Target, holo-[acyl-carrier-protein] synthase from Eubacteriales (possibly one domain of it): MELLLGTDIIEVDRVKKAIENGGVKFSEKVFTRDEIEYCESRKAAKFQSYAARFAAKEAVSKAFGTGIGKIAAFNEIEIIKDSLGKPNVRLTGKAKAFYDSLGAVGISISLSHCREYAVAYVTIPLISNGNNGI
Starting binder, a 68-residue minibinder: MTPEQIAEVMAILLGPEEGRRVLAYAQEVVAETSDPDEIARRIRRRFPEVTSNRLLYLFIEFVQEARQ

Predicted structure:
Amino acid sequence: MELLLGTDIIEVDRVKKAIENGGVKFSEKVFTRDEIEYCESRKAAKFQSYAARFAAKEAVSKAFGTGIGKIAAFNEIEIIKDSLGKPNVRLTGKAKAFYDSLGAVGISISLSHCREYAVAYVTIPLISNGNNGI
Amino acid sequence: MTPEQIAEVMAILLGPEEGRRVLAYAQEVVAETSDPDEIARRIRRRFPEVTSNRLLYLFIEFVQEARQ
Repeated sequence: MELLLGTDIIEVDRVKKAIENGGVKFSEKVFTRDEIEYCESRKAAKFQSYAARFAAKEAVSKAFGTGIGKIAAFNEIEIIKDSLGKPNVRLTGKAKAFYDSLGAVGISISLSHCREYAVAYVTIPLISNGNNGI
Repeated sequence: MTPEQIAEVMAILLGPEEGRRVLAYAQEVVAETSDPDEIARRIRRRFPEVTSNRLLYLFIEFVQEARQ
């Protein structure tokens, strides 16, 4: 089994300023409606939540490797929270199609942040190398 | 997004001076071709410090939409 890996770190302030200066057009291109709704609810952690999701989308893209930036929009890689508050990844559109084409069998993500930085780690297990039919 | 917004966001995410210069060049290239892959290739050749493909393609979309 092969395991794809991706990581990204970004300054919270950069994401905050990009959102403030780019407005709704920038935010809706990068984040889904559900992500925006969630982040806007976070009060003092609003921009840390945005920055973590931005880093997560970059980390997923890095784990996929070459070509994904040409075929998948930022908002096709969505960070959602389960009932226990654990982050998960939902893919749509071309991002989902690419994921399926790899023979991937999951995506695991871990997010962390402090006042100044957000970081994301992503793993994507593949079964096509030696486990699926020889 | 307006050109001014695009330039400011690019400066923030790519560095203060690169964003405005990258935007100006991107506007020239978009006037010559609509193929985002060719646009990206020309931008990266001119500005090799631009390493994030997703950010580059995002900005190309904004530039193309603003031109229309």

The site on the target combines helical segments, two strand residues and a loop. Its helices offer basic residues (Arg14, Lys17, Lys25, Lys29) beside greasy ones (Ala18, Phe26, Phe54, Phe74), with Glu58 and Ser61 nearby. The loop runs from Gly67 to Ala73. The binder meets this surface mainly with its first and fourth helices. In the starting model, Ile12 and Leu13 of helix 1 lie against the target's helical residues, while Arg54, Leu55, Tyr57, Leu58, Glu61, Phe62 and Glu65 of helix 4 reach Phe54, Phe74, the loop and the lysines.

Every structure and every verdict on binding below is computed; none has been measured. Each candidate is made from the template, meaning the best design so far, and replaces it only if the calculation prefers it.

Q: The first candidate carries two mutations, glutamine 5 to leucine in helix 1 and phenylalanine 62 to aspartate in helix 4. Gln5 sits at the edge of the interface, just reaching the target's Asn21 and Gly22, while Phe62 lies against Lys25, Phe26 and Lys29. Can the binder trade that aromatic ring for a charge?

A: The pair is predicted to destabilize the complex strongly, so the template is unchanged. The model no longer places either residue with confidence, so there are no new contacts to interpret. Losing a large hydrophobic side chain beside Phe26 is a plausible cause, but the two mutations were not tested apart.

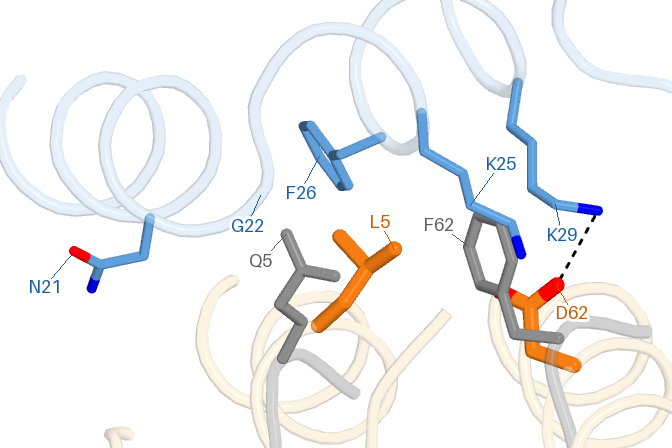
Phenylalanine 62 to aspartate and glutamine 5 to leucine, with the old side chains in gray, the new ones in orange and the target's Asn21, Gly22, Lys25, Phe26 and Lys29 in blue. Each close-up shows one of several predicted models, with close polar atoms joined by dashes; the discussion ignores those that don't recur across predictions.

Q: Next come leucine 13 to glutamate in helix 1 and glutamate 61 to aspartate in helix 4. Leu13 touches the target's Ala18 and Phe26, and its backbone hydrogen-bonds to Arg14. Glu61 forms a salt bridge with Lys29. What happens when a greasy residue becomes acidic and an acidic one becomes shorter?

A: The calculation favors this candidate, and both mutations enter the template. Residue 13 gives up its hydrophobic contacts but keeps the backbone hydrogen bond, and Asp61 keeps the salt bridge. Elsewhere, the binder's Glu8 now hydrogen-bonds to Asn21. A negative charge near Arg14 may help, though the gain belongs to the pair and cannot be assigned to either mutation.

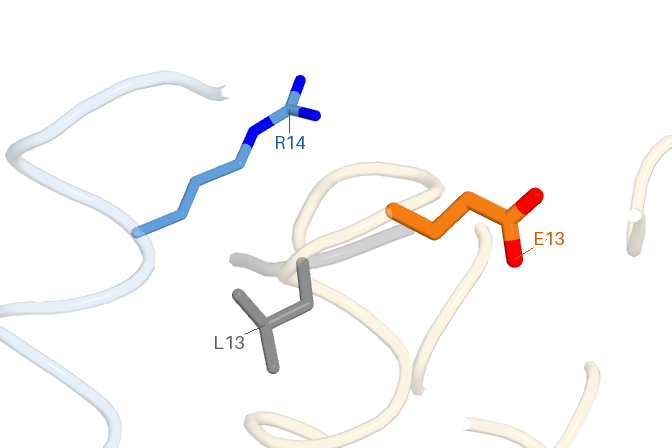
Leucine 13 to glutamate near the target's Arg14, with the old binder laid onto the new pose.

Q: Arginine 54 to leucine is the only mutation in this candidate. In the current template, Arg54 of helix 4 hydrogen-bonds to the backbone of the target's Gly69 and Ala72 and lies along Ala72, Ala73 and Phe74. Is a purely hydrophobic side chain a fair exchange?

A: It is expected to enhance affinity, and Leu54 joins the template. The hydrogen bonds disappear, but leucine nestles among Lys57, Ser61, Ala72, Ala73 and Phe74. The likely reason is that this largely nonpolar pocket suits a compact greasy side chain better than a long charged one.

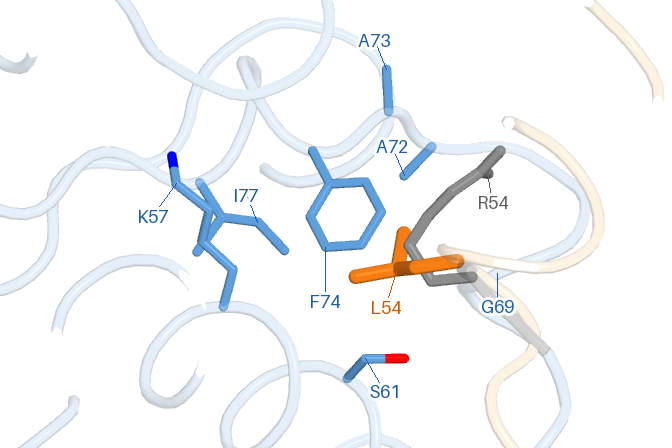
Arginine 54 to leucine, beside the target's Lys57, Ser61, Gly69, Ala72, Ala73, Phe74 and Ile77.

Q: What if position 13 becomes aromatic? This candidate combines glutamate 13 to phenylalanine with serine 52 to glutamine, in the loop before helix 4. Glu13 holds Arg14 through its backbone, and Ser52 hydrogen-bonds to the target's Glu58.

A: The calculation disfavors the combination, and the template keeps Glu13 and Ser52. Phe13 actually gains neighbors, touching Ile10, Arg14, Ala18, Phe26 and Phe54, and the backbone hydrogen bond survives. Gln52 still touches Glu58 but no longer hydrogen-bonds to it, and Gln5 loses its hold on Asn21. Those losses may outweigh the added hydrophobic contact, but the two mutations cannot be separated.

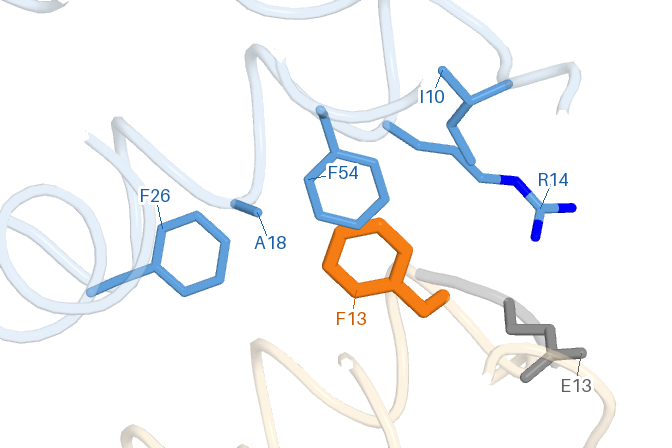
Glutamate 13 to phenylalanine among the target's Ile10, Arg14, Ala18, Phe26 and Phe54, with the old binder laid onto the new pose.

Q: Leu55 of helix 4 rests on two target aromatics, Phe54 and Phe74. Would another aromatic ring do well here, through leucine 55 to tyrosine?

A: This candidate is predicted to destabilize the complex by a wide margin, so leucine remains. Tyr55 keeps both phenylalanines and adds Glu58, yet the backbone hydrogen bond from Glu13 to Arg14 is gone. The contact list alone does not account for so large a drop; tyrosine's extra bulk may be hard to fit.

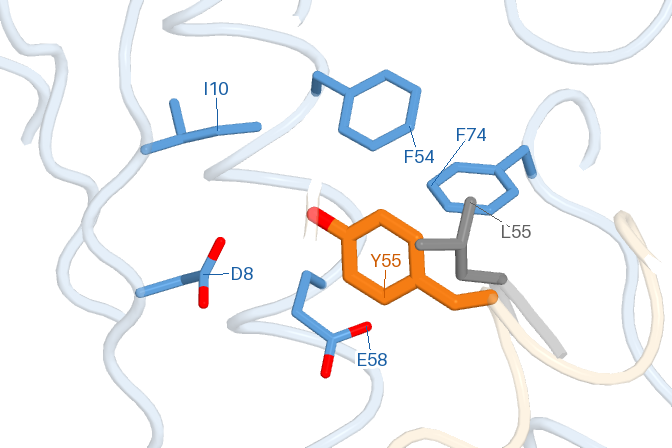
Leucine 55 to tyrosine, near the target's Asp8, Ile10, Phe54, Glu58 and Phe74.

Q: The same position can be probed more gently with leucine 55 to isoleucine, which rearranges the side chain without enlarging it. Does shape alone matter to Phe54 and Phe74?

A: The calculation sees essentially no difference, and the template stays with leucine. Ile55 touches Phe54 and Phe74 as before, with Glu58 added. Since the two side chains match in size and greasiness, a near tie is unsurprising.

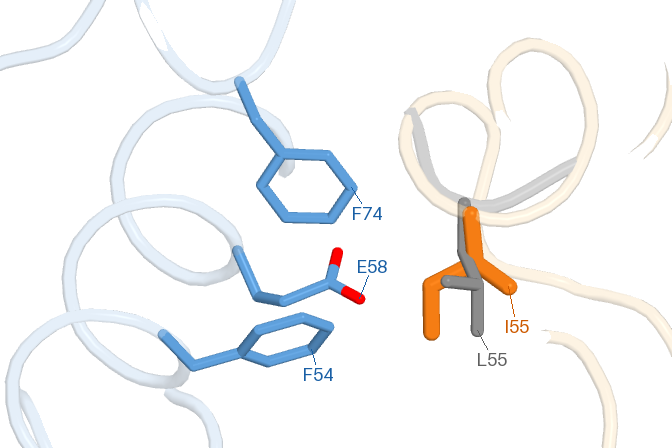
Leucine 55 to isoleucine, facing the target's Phe54, Glu58 and Phe74.

Q: Here methionine 1 to lysine is paired with glutamate 13 to glutamine. Met1, at the start of the chain, touches the target's Lys25; Glu13 contributes its backbone hydrogen bond to Arg14. How does the site respond to one added positive charge and one removed negative charge?

A: The candidate is expected to reduce affinity, and neither mutation is kept. Lys1 ends up close to Lys25, while Gln13 preserves the backbone hydrogen bond. Both changes make the binder less negative opposite a basic surface, which probably hurts, although their separate shares are unknown.

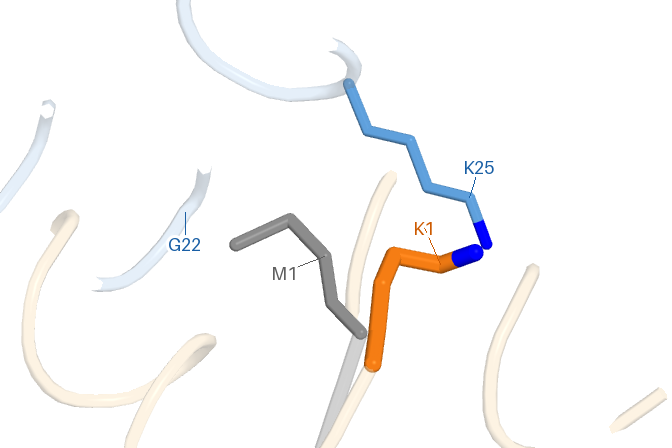
Methionine 1 to lysine, close to the target's Gly22 and Lys25.

Q: Position 62 comes up again, this time alone, as phenylalanine 62 to tyrosine. The ring of Phe62 lies on Lys25, Phe26 and Lys29. What does one added hydroxyl do?

A: It is predicted to stabilize the complex, and Tyr62 becomes part of the template. The new side chain hydrogen-bonds to the backbone of Lys25, while the listed contacts of the old ring fade. The binder's Tyr57 also gains a hydrogen bond to the backbone of Gly69. Tyrosine's ability to be both aromatic and polar probably suits this mixed patch.

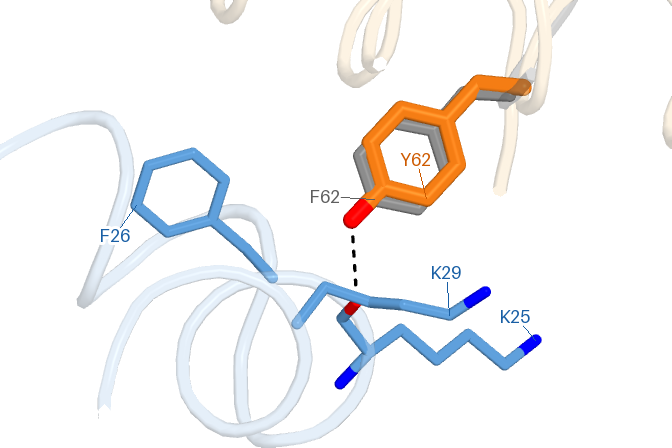
Phenylalanine 62 to tyrosine, by the target's Lys25, Phe26 and Lys29.

Q: Can the loop contact be made without an aromatic ring? This candidate joins valine 9 to isoleucine in helix 1 with tyrosine 57 to glutamine in helix 4. Val9 touches Phe26, and Tyr57 hydrogen-bonds to the backbone of Gly69 while covering Gly69 and Lys70.

A: The calculation strongly disfavors it, and the template is left alone. Ile9 still touches Phe26, but Gln57 gives up Gly69 and Lys70 and meets Ile71 instead. Loss of the tyrosine's loop contacts is the likelier culprit, though the valine change was never tested by itself.

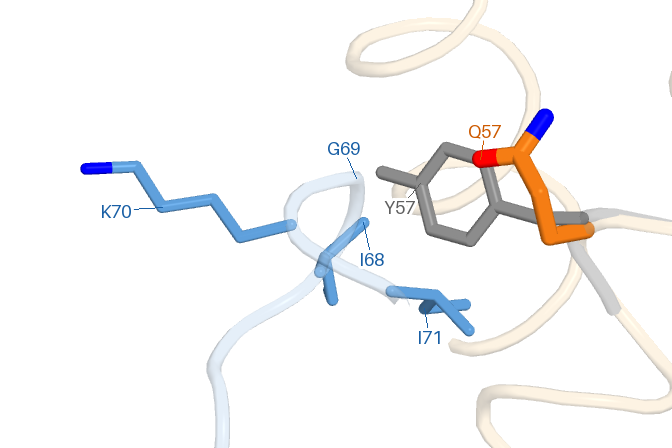
Tyrosine 57 to glutamine, at the target's Ile68, Gly69, Lys70 and Ile71.

Q: Two mutations are made together here: aspartate 37 to glutamate in helix 3 and leucine 55 to phenylalanine in helix 4. Asp37 touches the target's Ile68, and Leu55 touches Phe74. Is a ring without a hydroxyl acceptable at 55?

A: This version is expected to reduce affinity sharply, so both original residues stay. Phe55 moves its contact from Phe74 to Phe54, and Glu37 only grazes Lys70. Backbone hydrogen bonds from Ile12 and Glu13 to Arg14 vanish, as does Tyr57's bond to Gly69. The extra size at 55 may again be a burden, but Glu37 could share the blame.

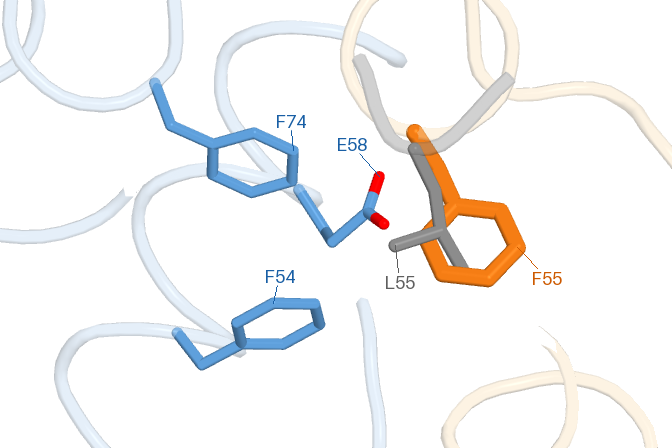
Leucine 55 to phenylalanine, near the target's Phe54, Glu58 and Phe74.

Q: How much work does the side chain of Ile12 do? Isoleucine 12 to glycine removes it. In helix 1, Ile12 sits among the target's Ile10, Ala18, Phe26 and Phe54, and its backbone hydrogen-bonds to Arg14.

A: Apparently a great deal: the mutation is predicted to destabilize the complex severely, and isoleucine is retained. The binder shifts on the target, Gly12 scarcely meets Arg14, and Val9 loses Phe26. An emptied hydrophobic contact explains this well, and glycine's tendency to loosen helices may add to it.

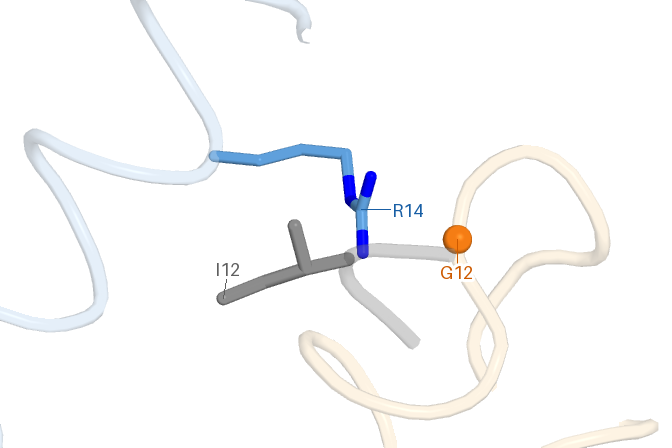
Isoleucine 12 to glycine, near the target's Arg14, with the old binder laid onto the new pose.

Q: Leu58, in helix 4, touches Lys29 and Phe74. Does leucine 58 to phenylalanine make better use of the surrounding surface?

A: The calculation disfavors it, and leucine keeps its place. Phe58 reaches more of the target, adding Phe26 and Val30, but its neighbors pay: Leu54 loses Lys57 and Ala72, and Tyr57 loses its hydrogen bond to Gly69. The larger ring probably gains its own contacts at the expense of others.

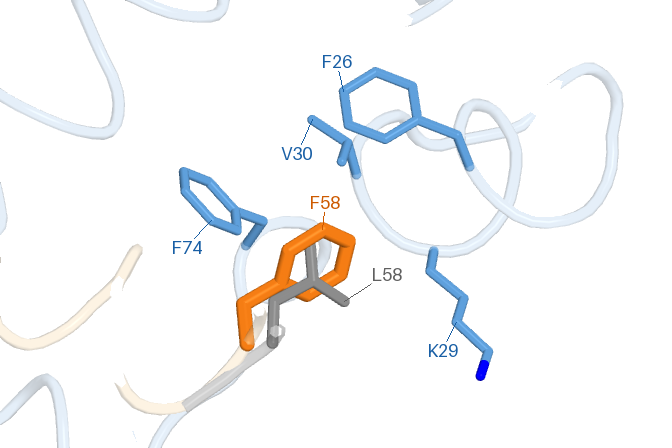
Leucine 58 to phenylalanine, among the target's Phe26, Lys29, Val30 and Phe74.

Q: If bulk is one way to vary position 58, polarity is another. What does leucine 58 to asparagine do to the contacts with Lys29 and Phe74?

A: Reduced affinity is the prediction, and the template does not change. Asn58 hydrogen-bonds to the backbone of Ala72 and Phe74 and touches Ala73, yet the hydrogen bonds of Tyr57 to Gly69 and Tyr62 to Lys25 are both lost. A small polar side chain seems a poor substitute for leucine's greasy surface.

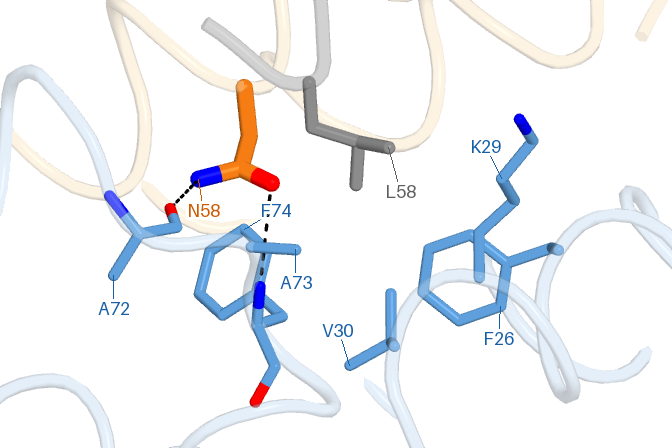
Leucine 58 to asparagine, with the target's Phe26, Lys29, Val30, Ala72, Ala73 and Phe74.

Q: Leu54 now touches Lys57, Ser61, Ala72, Ala73, Phe74 and Ile77. Might leucine 54 to histidine keep some of that contact and add hydrogen bonds?

A: It does add them, but the complex is predicted to be less stable, so Leu54 stays. His54 bonds to Ser61 and to the backbone of Ala72, while contacts with Lys57, Ala73 and Ile77 drop away. Here, polar gains do not appear to repay the lost hydrophobic contact.

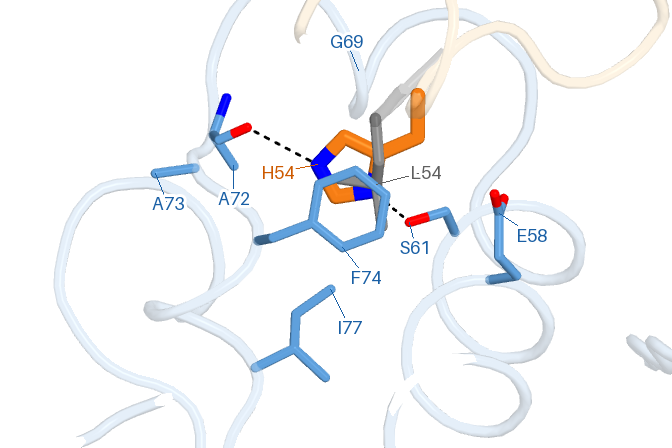
Leucine 54 to histidine, beside the target's Glu58, Ser61, Gly69, Ala72, Ala73, Phe74 and Ile77.

Q: Tyr62 hydrogen-bonds to the backbone of Lys25. Can a different polar ring take over, with tyrosine 62 to histidine?

A: The calculation prefers tyrosine, and the template keeps it. His62 rests on Lys29 but loses the hydrogen bond to Lys25. Histidine is also smaller and can carry a positive charge, neither of which looks helpful beside two lysines.

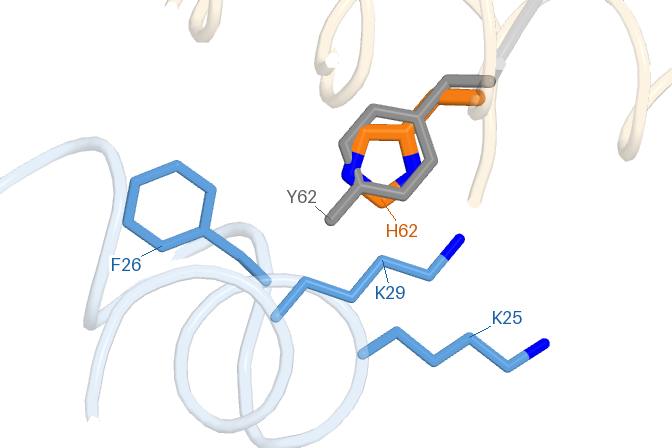
Tyrosine 62 to histidine, near the target's Lys25, Phe26 and Lys29.

Q: Isoleucine 12 to methionine keeps a hydrophobic side chain where Ile12 meets Ile10, Ala18, Phe26 and Phe54. Is greasiness enough?

A: Not quite, by this model: the mutation is expected to reduce affinity, and isoleucine remains. Met12 retains the backbone hydrogen bond to Arg14 and most of the contacts, swapping Ile10 for Val15. Methionine's greater flexibility may carry a cost, though the contacts show only a small change.

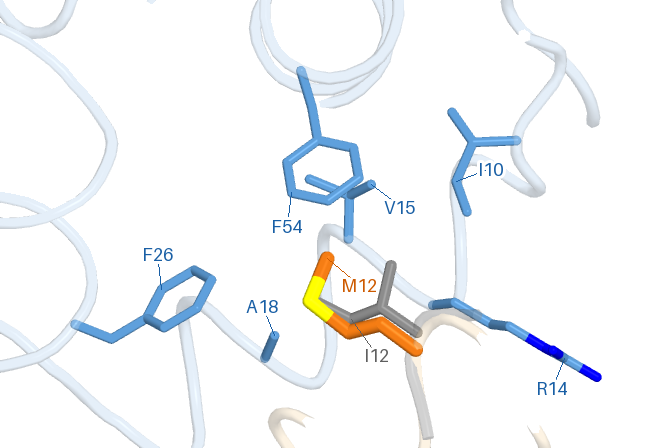
Isoleucine 12 to methionine, among the target's Ile10, Arg14, Val15, Ala18, Phe26 and Phe54.

Q: Glutamate 13 to aspartate shortens the side chain but keeps its charge. With Glu13's listed contact being a backbone hydrogen bond to Arg14, does the length matter?

A: Hardly at all: the calculation rates the two about equal, and glutamate is kept. Asp13 no longer shows that hydrogen bond and lies near the target's Glu58, a like charge. Retaining the negative charge near Arg14 may offset those drawbacks.

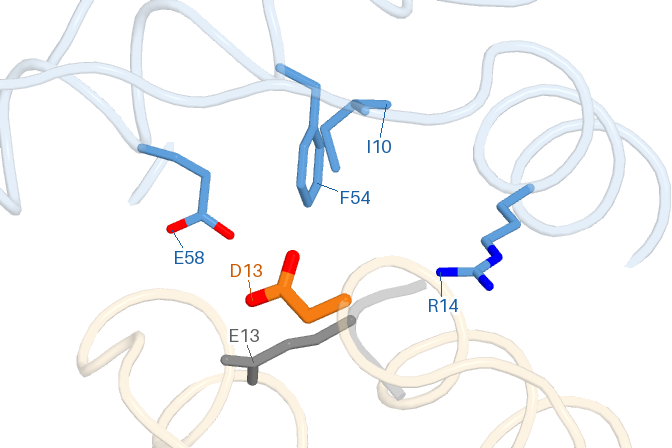
Glutamate 13 to aspartate, by the target's Ile10, Arg14, Phe54 and Glu58.

Q: Two methionines arrive together, through glutamate 13 to methionine and leucine 54 to methionine. Glu13 holds Arg14 by its backbone, and Leu54 fills the pocket around Ala72, Ala73 and Phe74. Can flexible, greasy side chains serve at both places?

A: The pair is strongly disfavored by the calculation, and neither mutation is adopted. Met54 keeps most of the pocket, trading Lys57 for Gly69, but Met13 barely reaches Arg14. Backbone hydrogen bonds from Ile12 to Arg14 and from Tyr57's side chain to Gly69 also disappear. Loss of the acidic charge at 13 may contribute, but the pair does not show which change matters more.

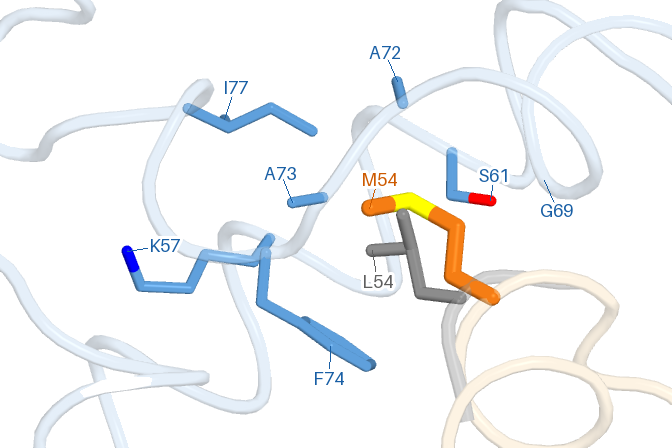
Leucine 54 to methionine, near the target's Lys57, Ser61, Gly69, Ala72, Ala73, Phe74 and Ile77.

The best design is therefore the template with Glu13, Leu54, Asp61 and Tyr62, and it is predicted to bind far better than the starting binder.

Final design: MTPEQIAEVMAIELGPEEGRRVLAYAQEVVAETSDPDEIARRIRRRFPEVTSNLLLYLFIDYVQEARQ

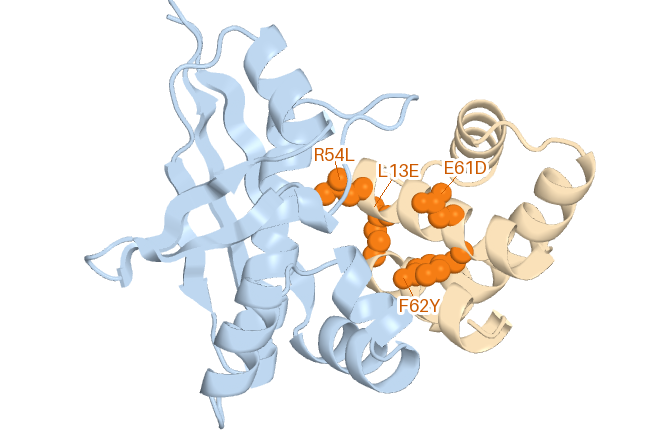
The whole final complex, with the target in pale blue, the binder in pale orange and the side chains that differ from the start as orange spheres.

What does this target want from a binder? The predictions favor a snug hydrophobic core with polar contacts around it. Position 12 calls for isoleucine against Ile10, Ala18, Phe26 and Phe54; glycine is much worse and methionine is worse. Position 54 wants leucine in the pocket by Ala72, Ala73 and Phe74, ahead of arginine or histidine; methionine fared badly only alongside a second change. Position 55 accepts leucine or isoleucine, while tyrosine is strongly disfavored and phenylalanine failed in a pair. Position 58 favors leucine over both a larger ring and a small polar side chain.

Around that core, position 62 is best as tyrosine, which can hydrogen-bond to the backbone of Lys25. Tyrosine also looks valuable at 57, where it holds Gly69 and Lys70, though its replacement was tested only with another mutation. At 13, glutamate and aspartate score alike near Arg14; phenylalanine, glutamine and methionine all did worse, but always with a partner mutation. Acidic residues at 61 and 65 can pair with the target's lysines, although the shorter side chain at 61 was never judged alone. The things to avoid are oversized rings at 55 and 58, polar replacements in the core, and, more tentatively, added positive charge near Lys25. A new contact is no guarantee of a better prediction: several disfavored candidates gained contacts at the mutated position while losing them elsewhere.